The starting design is a 64-residue minibinder that sits against its target, a DUF523 domain-containing protein, with three helices and an N-terminal loop. Every structure and binding effect described here comes from computation, not measurement.

Target sequence: MFLISGCLIGINCKYNGSNNKNREVVELVKKGLAVPFCPEQLGGLPTPRYASEIQQGSGEDVLEGRARVINQIGQDVTENFKRGAEEALKLAKILGTKFAILKSKSPSCGYGKIYDGSFSGVLVNGNGVTAALFLKNGIKVITEKDEIKKSLSFN

Starting design: WHFEDEDMDREEAYQLLKNLFEWFKNQSDYGKDPDIARTIDLIKRLYELLKAGDKEGFLAVARQ

The two are predicted to dock like this:
Amino acid sequence: MFLISGCLIGINCKYNGSNNKNREVVELVKKGLAVPFCPEQLGGLPTPRYASEIQQGSGEDVLEGRARVINQIGQDVTENFKRGAEEALKLAKILGTKFAILKSKSPSCGYGKIYDGSFSGVLVNGNGVTAALFLKNGIKVITEKDEIKKSLSFN
Amino acid sequence: WHFEDEDMDREEAYQLLKNLFEWFKNQSDYGKDPDIARTIDLIKRLYELLKAGDKEGFLAVARQ
Repeated sequence: MFLISGCLIGINCKYNGSNNKNREVVELVKKGLAVPFCPEQLGGLPTPRYASEIQQGSGEDVLEGRARVINQIGQDVTENFKRGAEEALKLAKILGTKFAILKSKSPSCGYGKIYDGSFSGVLVNGNGVTAALFLKNGIKVITEKDEIKKSLSFN
Repeated sequence: WHFEDEDMDREEAYQLLKNLFEWFKNQSDYGKDPDIARTIDLIKRLYELLKAGDKEGFLAVARQ
């Protein structure tokens, strides 16, 4: 059983109270193969909330204390993101999760690409805080932008 | 009992799944989305297996 970002199945847990429903991810939930979660809400952030971006670094840097996560009105939400990542890792360990499908570009869930901290739509290479913690702990991560069926067929 | 290579006990796992269940309950109650309802039932089953101390039953559901 694996973890998925809850917005990918239509849960309204995005910062703005909307979702990113993805048909392939919904089918995995219907088969009882996946557990949705939202690391930002697990970390104590409400919905709706201000959008956040990692400042001058990646999720790995946040975990190591070298970078902060700031929302669009300047509030520091670093500890909420770290707490959400740790709670998500605990869920993964309870479930024996080896694989997660996370929302692309998210400062928590992004894999491979994240926003650069300028709130201007600029992408850089990097991982979100939760994605970085999962990878550090041997959990494979893909996003809704990957070929999900192909990625699962090798497991 | 403990999960994987971590020193997380059953009480900590209860609280984690309870928090997740409450989160999903609030979502499904608001929207009544049938896709979310299946997830709630799965988490509830996992939570009840932890509460009952049924490690083999929990692992059978979680690791199928």

The binder's Phe3, Met8, Ala13, Leu16 and Phe58 gather around target Ile94. Along helix 1, binder Leu20 rests on target Phe37 and Leu91, while binder Trp23, Phe24 and Gln27 reach target Ile11. Helix 2 crosses the target strand bearing Val35 and Pro36, and helix 3 ends beside target Leu95 and Gly96. Salt bridges join binder Glu12 to target Lys90, and binder Asp35 to target Lys21 and Lys30. Each mutant is built from and compared with the working design, meaning the best design so far.

The first mutant is p.Leu17Lys + p.Arg63Lys. Binder Leu17 grazes target Leu91, and Arg63 lies against target Gly96. Versus the working design, this mutant is predicted to bind far more weakly. It has no reliable placement on the target. A lysine at 17 may disturb hydrophobic packing, but the two mutations cannot be judged separately.

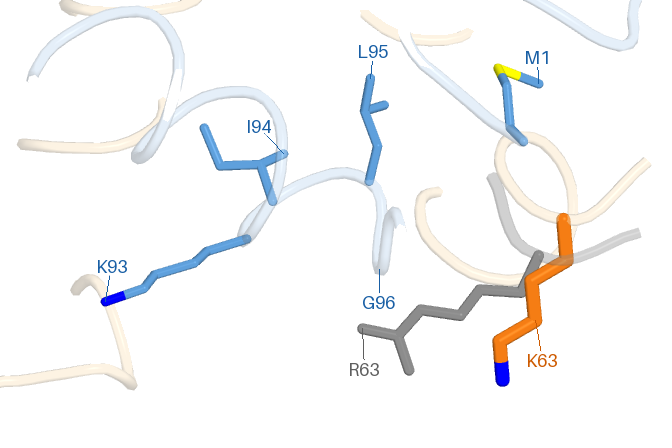
The p.Arg63Lys site, overlaid on the earlier pose near target Leu95 and Gly96, with the old side chain gray, the new one orange and target residues blue. In every panel, a dashed line is a polar contact in that particular model; the text goes by what most predictions agree on, which may be fewer bonds.

In p.Leu42Phe, a helix 2 leucine touching target Met1 becomes aromatic. Taken on its own, the mutation appears neutral for predicted binding and is not kept. The ring retains Met1 and adds target Leu33, Ala34 and Val35, so covering more of this surface does not necessarily help.

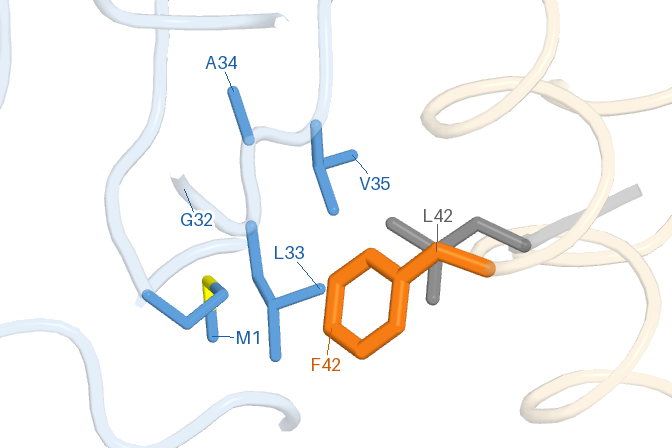
Binder p.Leu42Phe beside target Met1, Leu33, Ala34 and Val35.

Next, p.Leu20Phe replaces the helix 1 leucine lying on target Phe37 and Leu91. Modeling suggests that the binder retains about the same affinity, and Leu20 stays. Phenylalanine also reaches target Val35, but binder Trp23 loses target Cys13 and binder Phe24 loses target Ile11. The gain and losses may cancel.

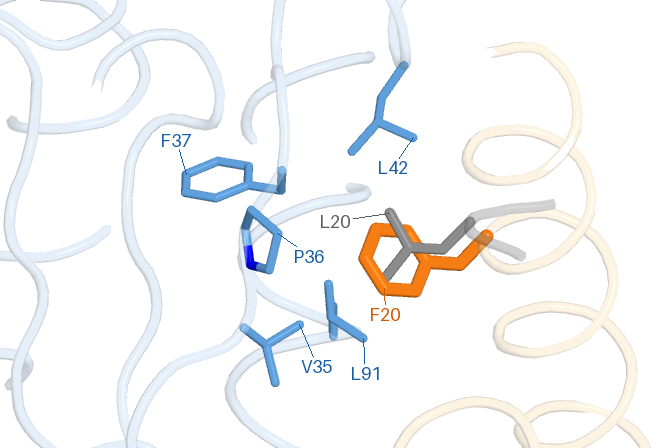
Binder p.Leu20Phe among target Val35, Phe37 and Leu91.

The mutation p.Glu6Asp shortens a loop residue with no consistent target partner. The mutant and the working design are predicted to bind about equally, so Glu6 remains. Asp6 only brushes target Lys93, which suggests a peripheral position.

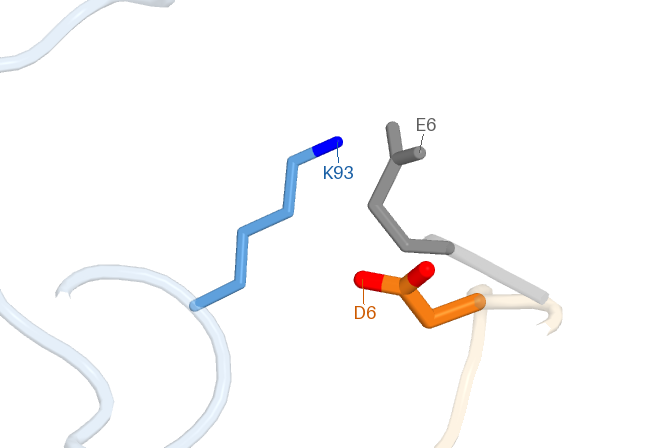
Binder p.Glu6Asp with target Lys93.

With p.Leu42Ala, the binder side chain against target Met1 shrinks to a methyl group. By itself, this appears binding-neutral in the model and is not adopted. Ala42 skims target Met1 and Gly32. Binder Thr39 gains a hydrogen bond to the backbone of target Val29, while binder Arg38 loses one to that of target Lys30. With both larger and smaller residues tolerated, position 42 probably contributes little.

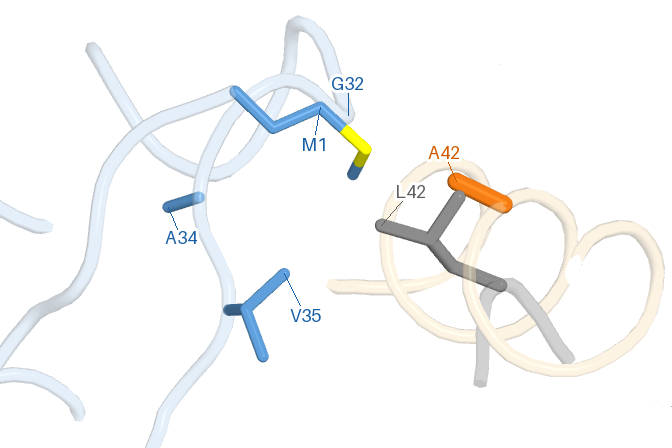
Binder p.Leu42Ala near target Met1, Gly32 and Val35.

The mutant p.Phe24Gln puts an amide in place of a helix 1 ring that contacts target Ile11 and Pro36. Modeling suggests a large gain in affinity, and this becomes the working design. Gln24 keeps both partners, the backbone of binder Gln27 now hydrogen-bonds with target Asn12, and binder Ser28 meets target Ile11. Binder Trp23 gives up target Ile11 and Phe37. The slimmer side chain plausibly lets the end of helix 1 settle against the target loop, where backbone groups can pair.

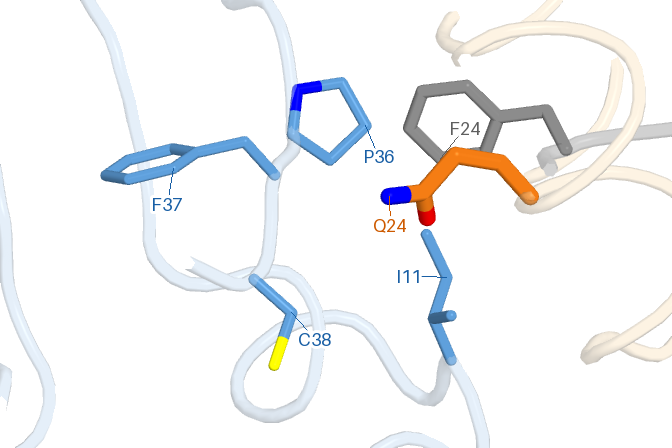
Binder p.Phe24Gln with target Ile11, Pro36, Phe37 and Cys38.

On that background, p.Ile43Trp + p.Ala62Trp enlarges a helix 2 residue on target Val35 and Pro36 and a helix 3 residue on target Leu95. Relative to the working design, predicted binding is far weaker, and the pair is dropped. No dependable bound arrangement emerges. Two indoles may overfill the interface, though either alone could be responsible.

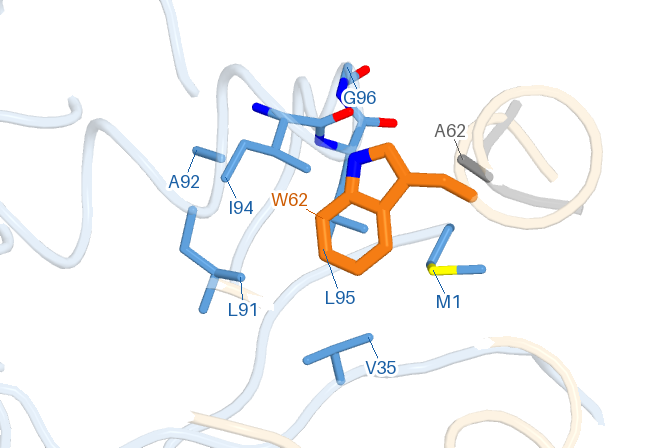
Binder p.Ala62Trp overlaid on the earlier pose, near target Met1, Ile94 and Leu95.

Both mutations in p.Ile36Gln + p.Leu46Phe fall in helix 2, where Ile36 touches target Gly10 and Leu46 lightly meets target Met1, Val35 and Leu95. Taken together, they appear to strongly disfavor binding in the model and are discarded. The binder cannot be placed with confidence. Lost hydrophobic character at 36 and crowding at 46 are both possible causes.

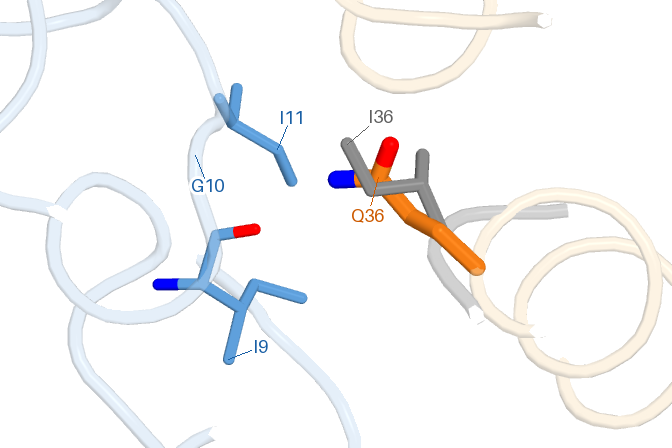
Binder p.Ile36Gln overlaid on the earlier pose, beside target Ile9, Gly10 and Ile11.

In p.Ala13Leu, the helix 1 methyl group facing target Ile94 grows into a branched chain. Modeling suggests that the binder loses affinity, so Ala13 stays. Leu13 still meets Ile94, but binder Leu20 loses target Leu91, and binder Glu12 comes near the similarly charged target Glu87. The extra bulk may nudge the helix out of position.

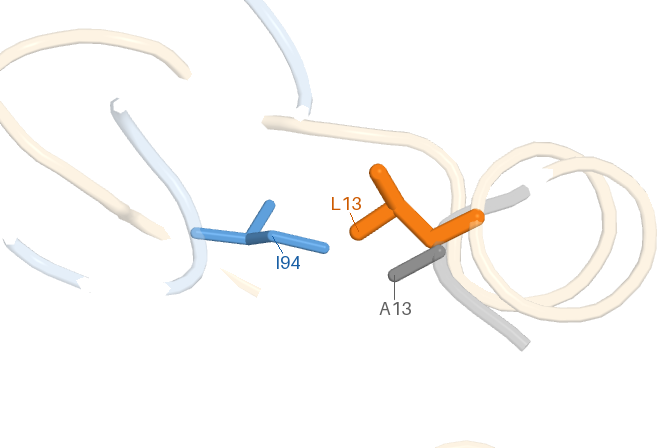
Binder p.Ala13Leu facing target Ile94.

The mutation p.Glu4Asp shortens a loop residue that lies against target Lys93 and forms a salt bridge with target Lys98. Set against the working design, the mutant is expected to bind about the same and is not carried forward. Asp4 lacks the bridge and scarcely reaches Lys93, implying that this ion pair is worth little.

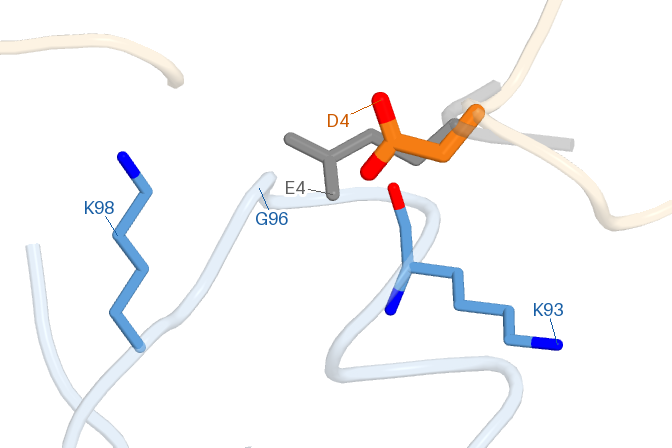
Binder p.Glu4Asp near target Lys93, Gly96 and Lys98.

Next comes p.Thr39Glu, at a helix 2 position contacting target Ile9, Val29 and Pro36. On its own, it appears to disfavor predicted binding, and the working design stands. Glu39 trades Val29 for target Ala34, and a hydrogen bond from the binder Gln27 backbone to target Asn12 disappears. A carboxylate probably sheds water here without finding a compensating partner among these nonpolar side chains.

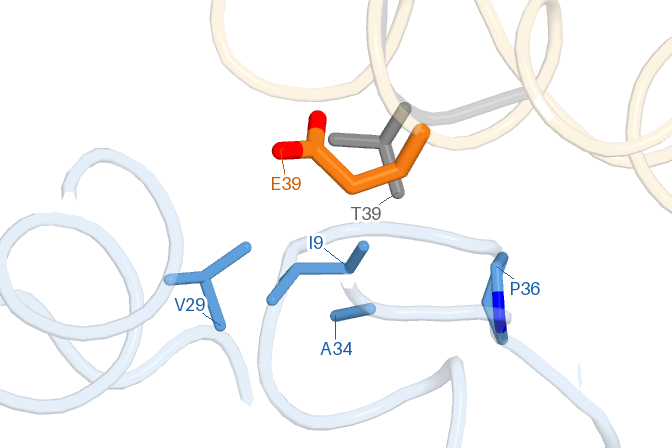
Binder p.Thr39Glu among target Ile9, Val29, Ala34 and Pro36.

The mutant p.Met8Trp + p.Leu16Arg alters a loop methionine on target Lys90 and Ile94 and a helix 1 leucine on target Leu91. Modeling suggests that affinity is roughly retained, and neither mutation is kept. Trp8 holds only Ile94, while Arg16 forms a salt bridge with target Glu87 but sits near the positive target Lys90. Attraction may be offset by repulsion and lost packing.

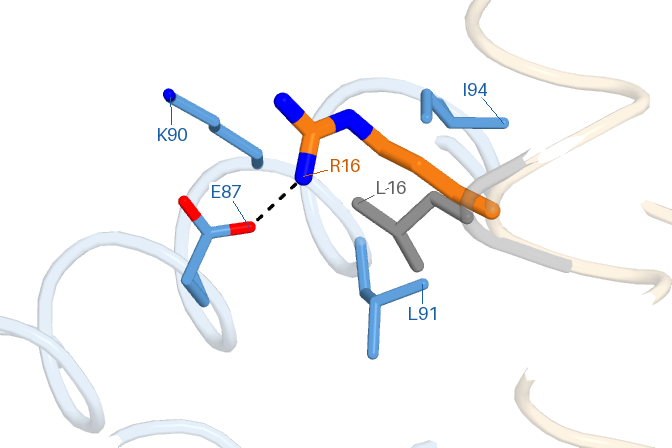
Binder p.Leu16Arg with target Glu87, Lys90, Leu91 and Ile94.

The mutation p.Leu20Phe now recurs with Gln24 present, again replacing the leucine on target Phe37 and Leu91. Compared with the working design, the mutant is predicted to bind far more weakly and is set aside. The ring adds target Val35 and Leu42, but binder Gln24 leaves target Ile11 and binder Gln27 loses its hydrogen bonds with target Asn12. A previously neutral mutation seems costly here because it undoes the loop contacts that came with Gln24.

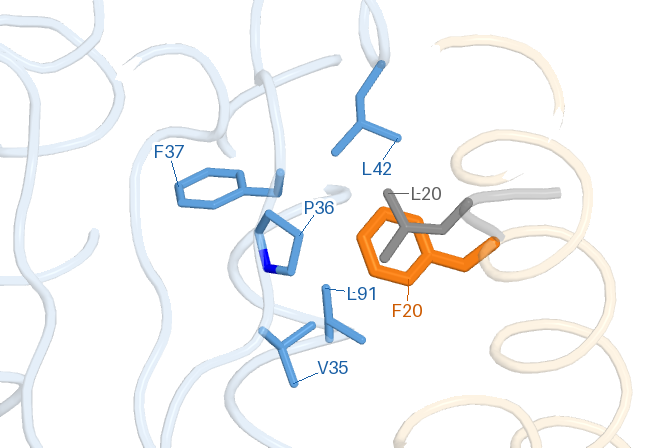
Binder p.Leu20Phe with target Val35, Phe37, Leu42 and Leu91.

In p.Gln27Ile, the binder residue whose backbone bonds to target Asn12 becomes hydrophobic. Considered alone, this appears neutral for computed binding, so Gln27 remains. Ile27 preserves those bonds and adds contact with target Ile11 and Cys13. The backbone probably matters more here than the side chain.

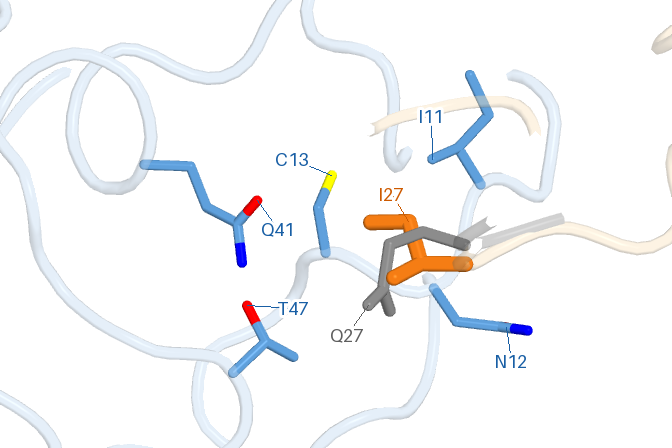
Binder p.Gln27Ile beside target Ile11, Asn12 and Cys13.

With p.Leu20Trp, an indole replaces the leucine against target Phe37 and Leu91. Modeling suggests a large loss of affinity, and the mutant is rejected. There is no trustworthy complex to inspect, but the result fits the idea that a rigid ring at 20 is hard to accommodate once Gln24 is present.

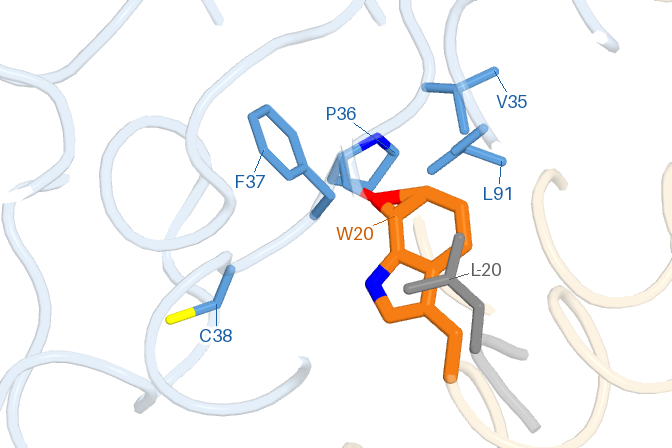
Binder p.Leu20Trp overlaid on the earlier pose, near target Val35, Phe37 and Leu91.

The pair p.Leu20Ala + p.Ile43Leu trims that same leucine and reshapes the isoleucine on target Val35 and Pro36. Versus the working design, the mutant has weaker predicted binding and is not kept. Ala20 makes no lasting target contact, and Leu43 keeps Val35 but loses Pro36. Underfilling at either site could explain the decline.

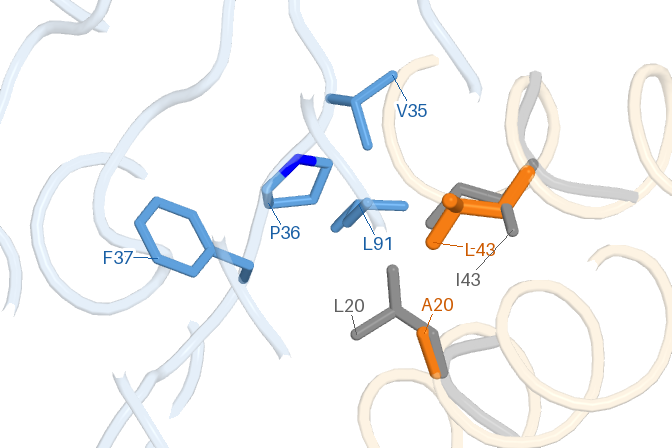
Binder p.Leu20Ala + p.Ile43Leu with target Val35, Pro36, Phe37 and Leu91.

The mutation p.Arg63Ser removes a helix 3 arginine that by now has no stable target partner. Taken alone, it appears to favor binding in the model and joins the working design. Ser63 is likewise unengaged. Elsewhere, binder His2 gains hydrogen bonds to the backbone of target Lys93 and Ile94, while binder Glu4 releases target Lys93 and Lys98 and binder Ala62 loosens from target Leu95. The termini may rearrange, though the contacts do not show how serine would cause this.

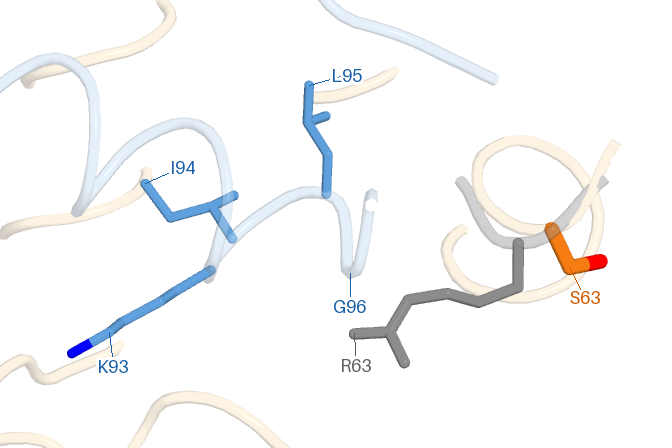
Binder p.Arg63Ser near target Lys93, Ile94, Leu95 and Gly96.

Next door, p.Ala62Leu extends a residue that only just reaches target Met1 and Leu95. Modeling suggests that the binder gains affinity, and the mutation is carried forward. Leu62 nestles against both residues, although binder Leu46 loses target Met1 and binder Phe58 loses target Ile94. Leucine likely fills a hydrophobic gap that alanine leaves open.

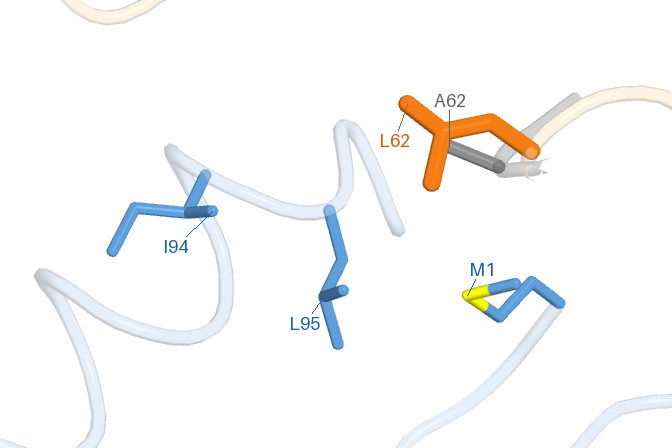
Binder p.Ala62Leu with target Met1, Ile94 and Leu95.

In p.Leu20Met + p.Thr39Ala, the leucine on target Phe37 and Leu91 changes along with the threonine on target Ile9 and Pro36. Against the working design, the mutant is predicted to bind more tightly, and both mutations are kept. Met20 holds both partners and adds target Leu42, while Ala39 contacts target Val29 and Pro36. Flexible methionine may fit where rings crowd, and alanine may suit its nonpolar surroundings, but neither can be credited separately.

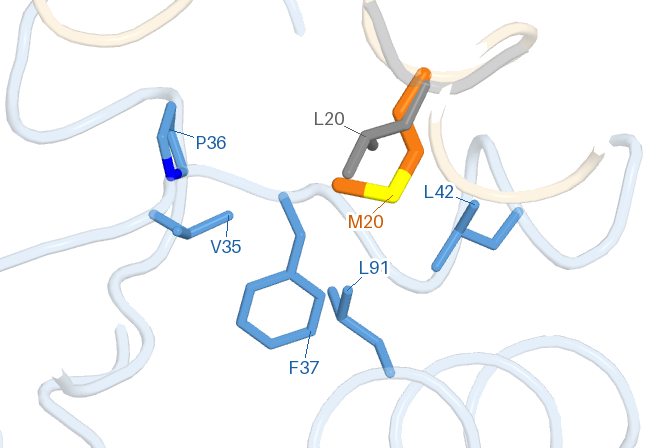
Binder p.Leu20Met among target Phe37, Leu42 and Leu91.

The best design overall thus carries p.Leu20Met + p.Phe24Gln + p.Thr39Ala + p.Ala62Leu + p.Arg63Ser. Its interface is modeled with confidence, and it is predicted to bind far better than the starting design.

Final design: WHFEDEDMDREEAYQLLKNMFEWQKNQSDYGKDPDIARAIDLIKRLYELLKAGDKEGFLAVLSQ

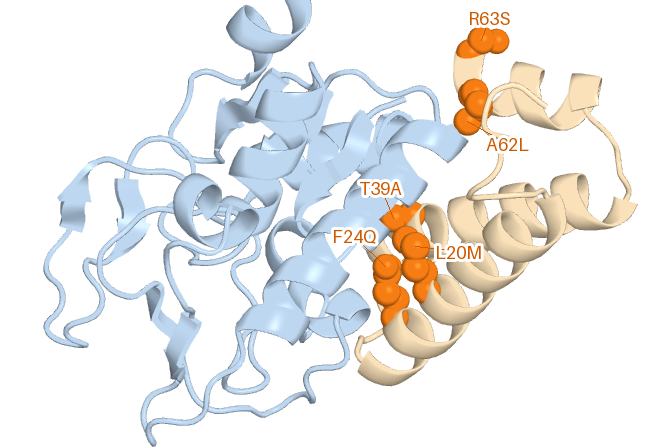
The whole final complex, with the target pale blue, the binder pale orange and side chains that differ from the start as orange spheres.

The predictions favor a binder that covers the target's hydrophobic surface, from Ile94 and Leu95 across Phe37 and Pro36, while pairing its backbone with the target loop at Asn12. The largest predicted gain comes from glutamine at binder position 24. In the final model it touches target Ile11 and hydrogen-bonds to the backbone of target Pro36, with the backbone of binder residue 27 anchored on Asn12.

Around that anchor, the favored binder side chains are nonpolar and modest in size: alanine at 13 against target Ile94, leucine at 62 against target Leu95, and methionine at 20 together with alanine at 39. Binder Ile43 remains on the target strand, though its replacements are tested only in pairs. Serine is preferred to arginine at 63, apparently indirectly. Binder positions 4, 6 and 42 and the side chain at 27 tolerate the substitutions tried.

The predictions argue against aromatic rings at binder position 20 alongside Gln24, added bulk at 13 and a negative charge at 39. Extra contacts or salt bridges alone bring no dependable predicted gain, and added packing is best avoided where it pulls helix 1 away from target Ile11 and Asn12.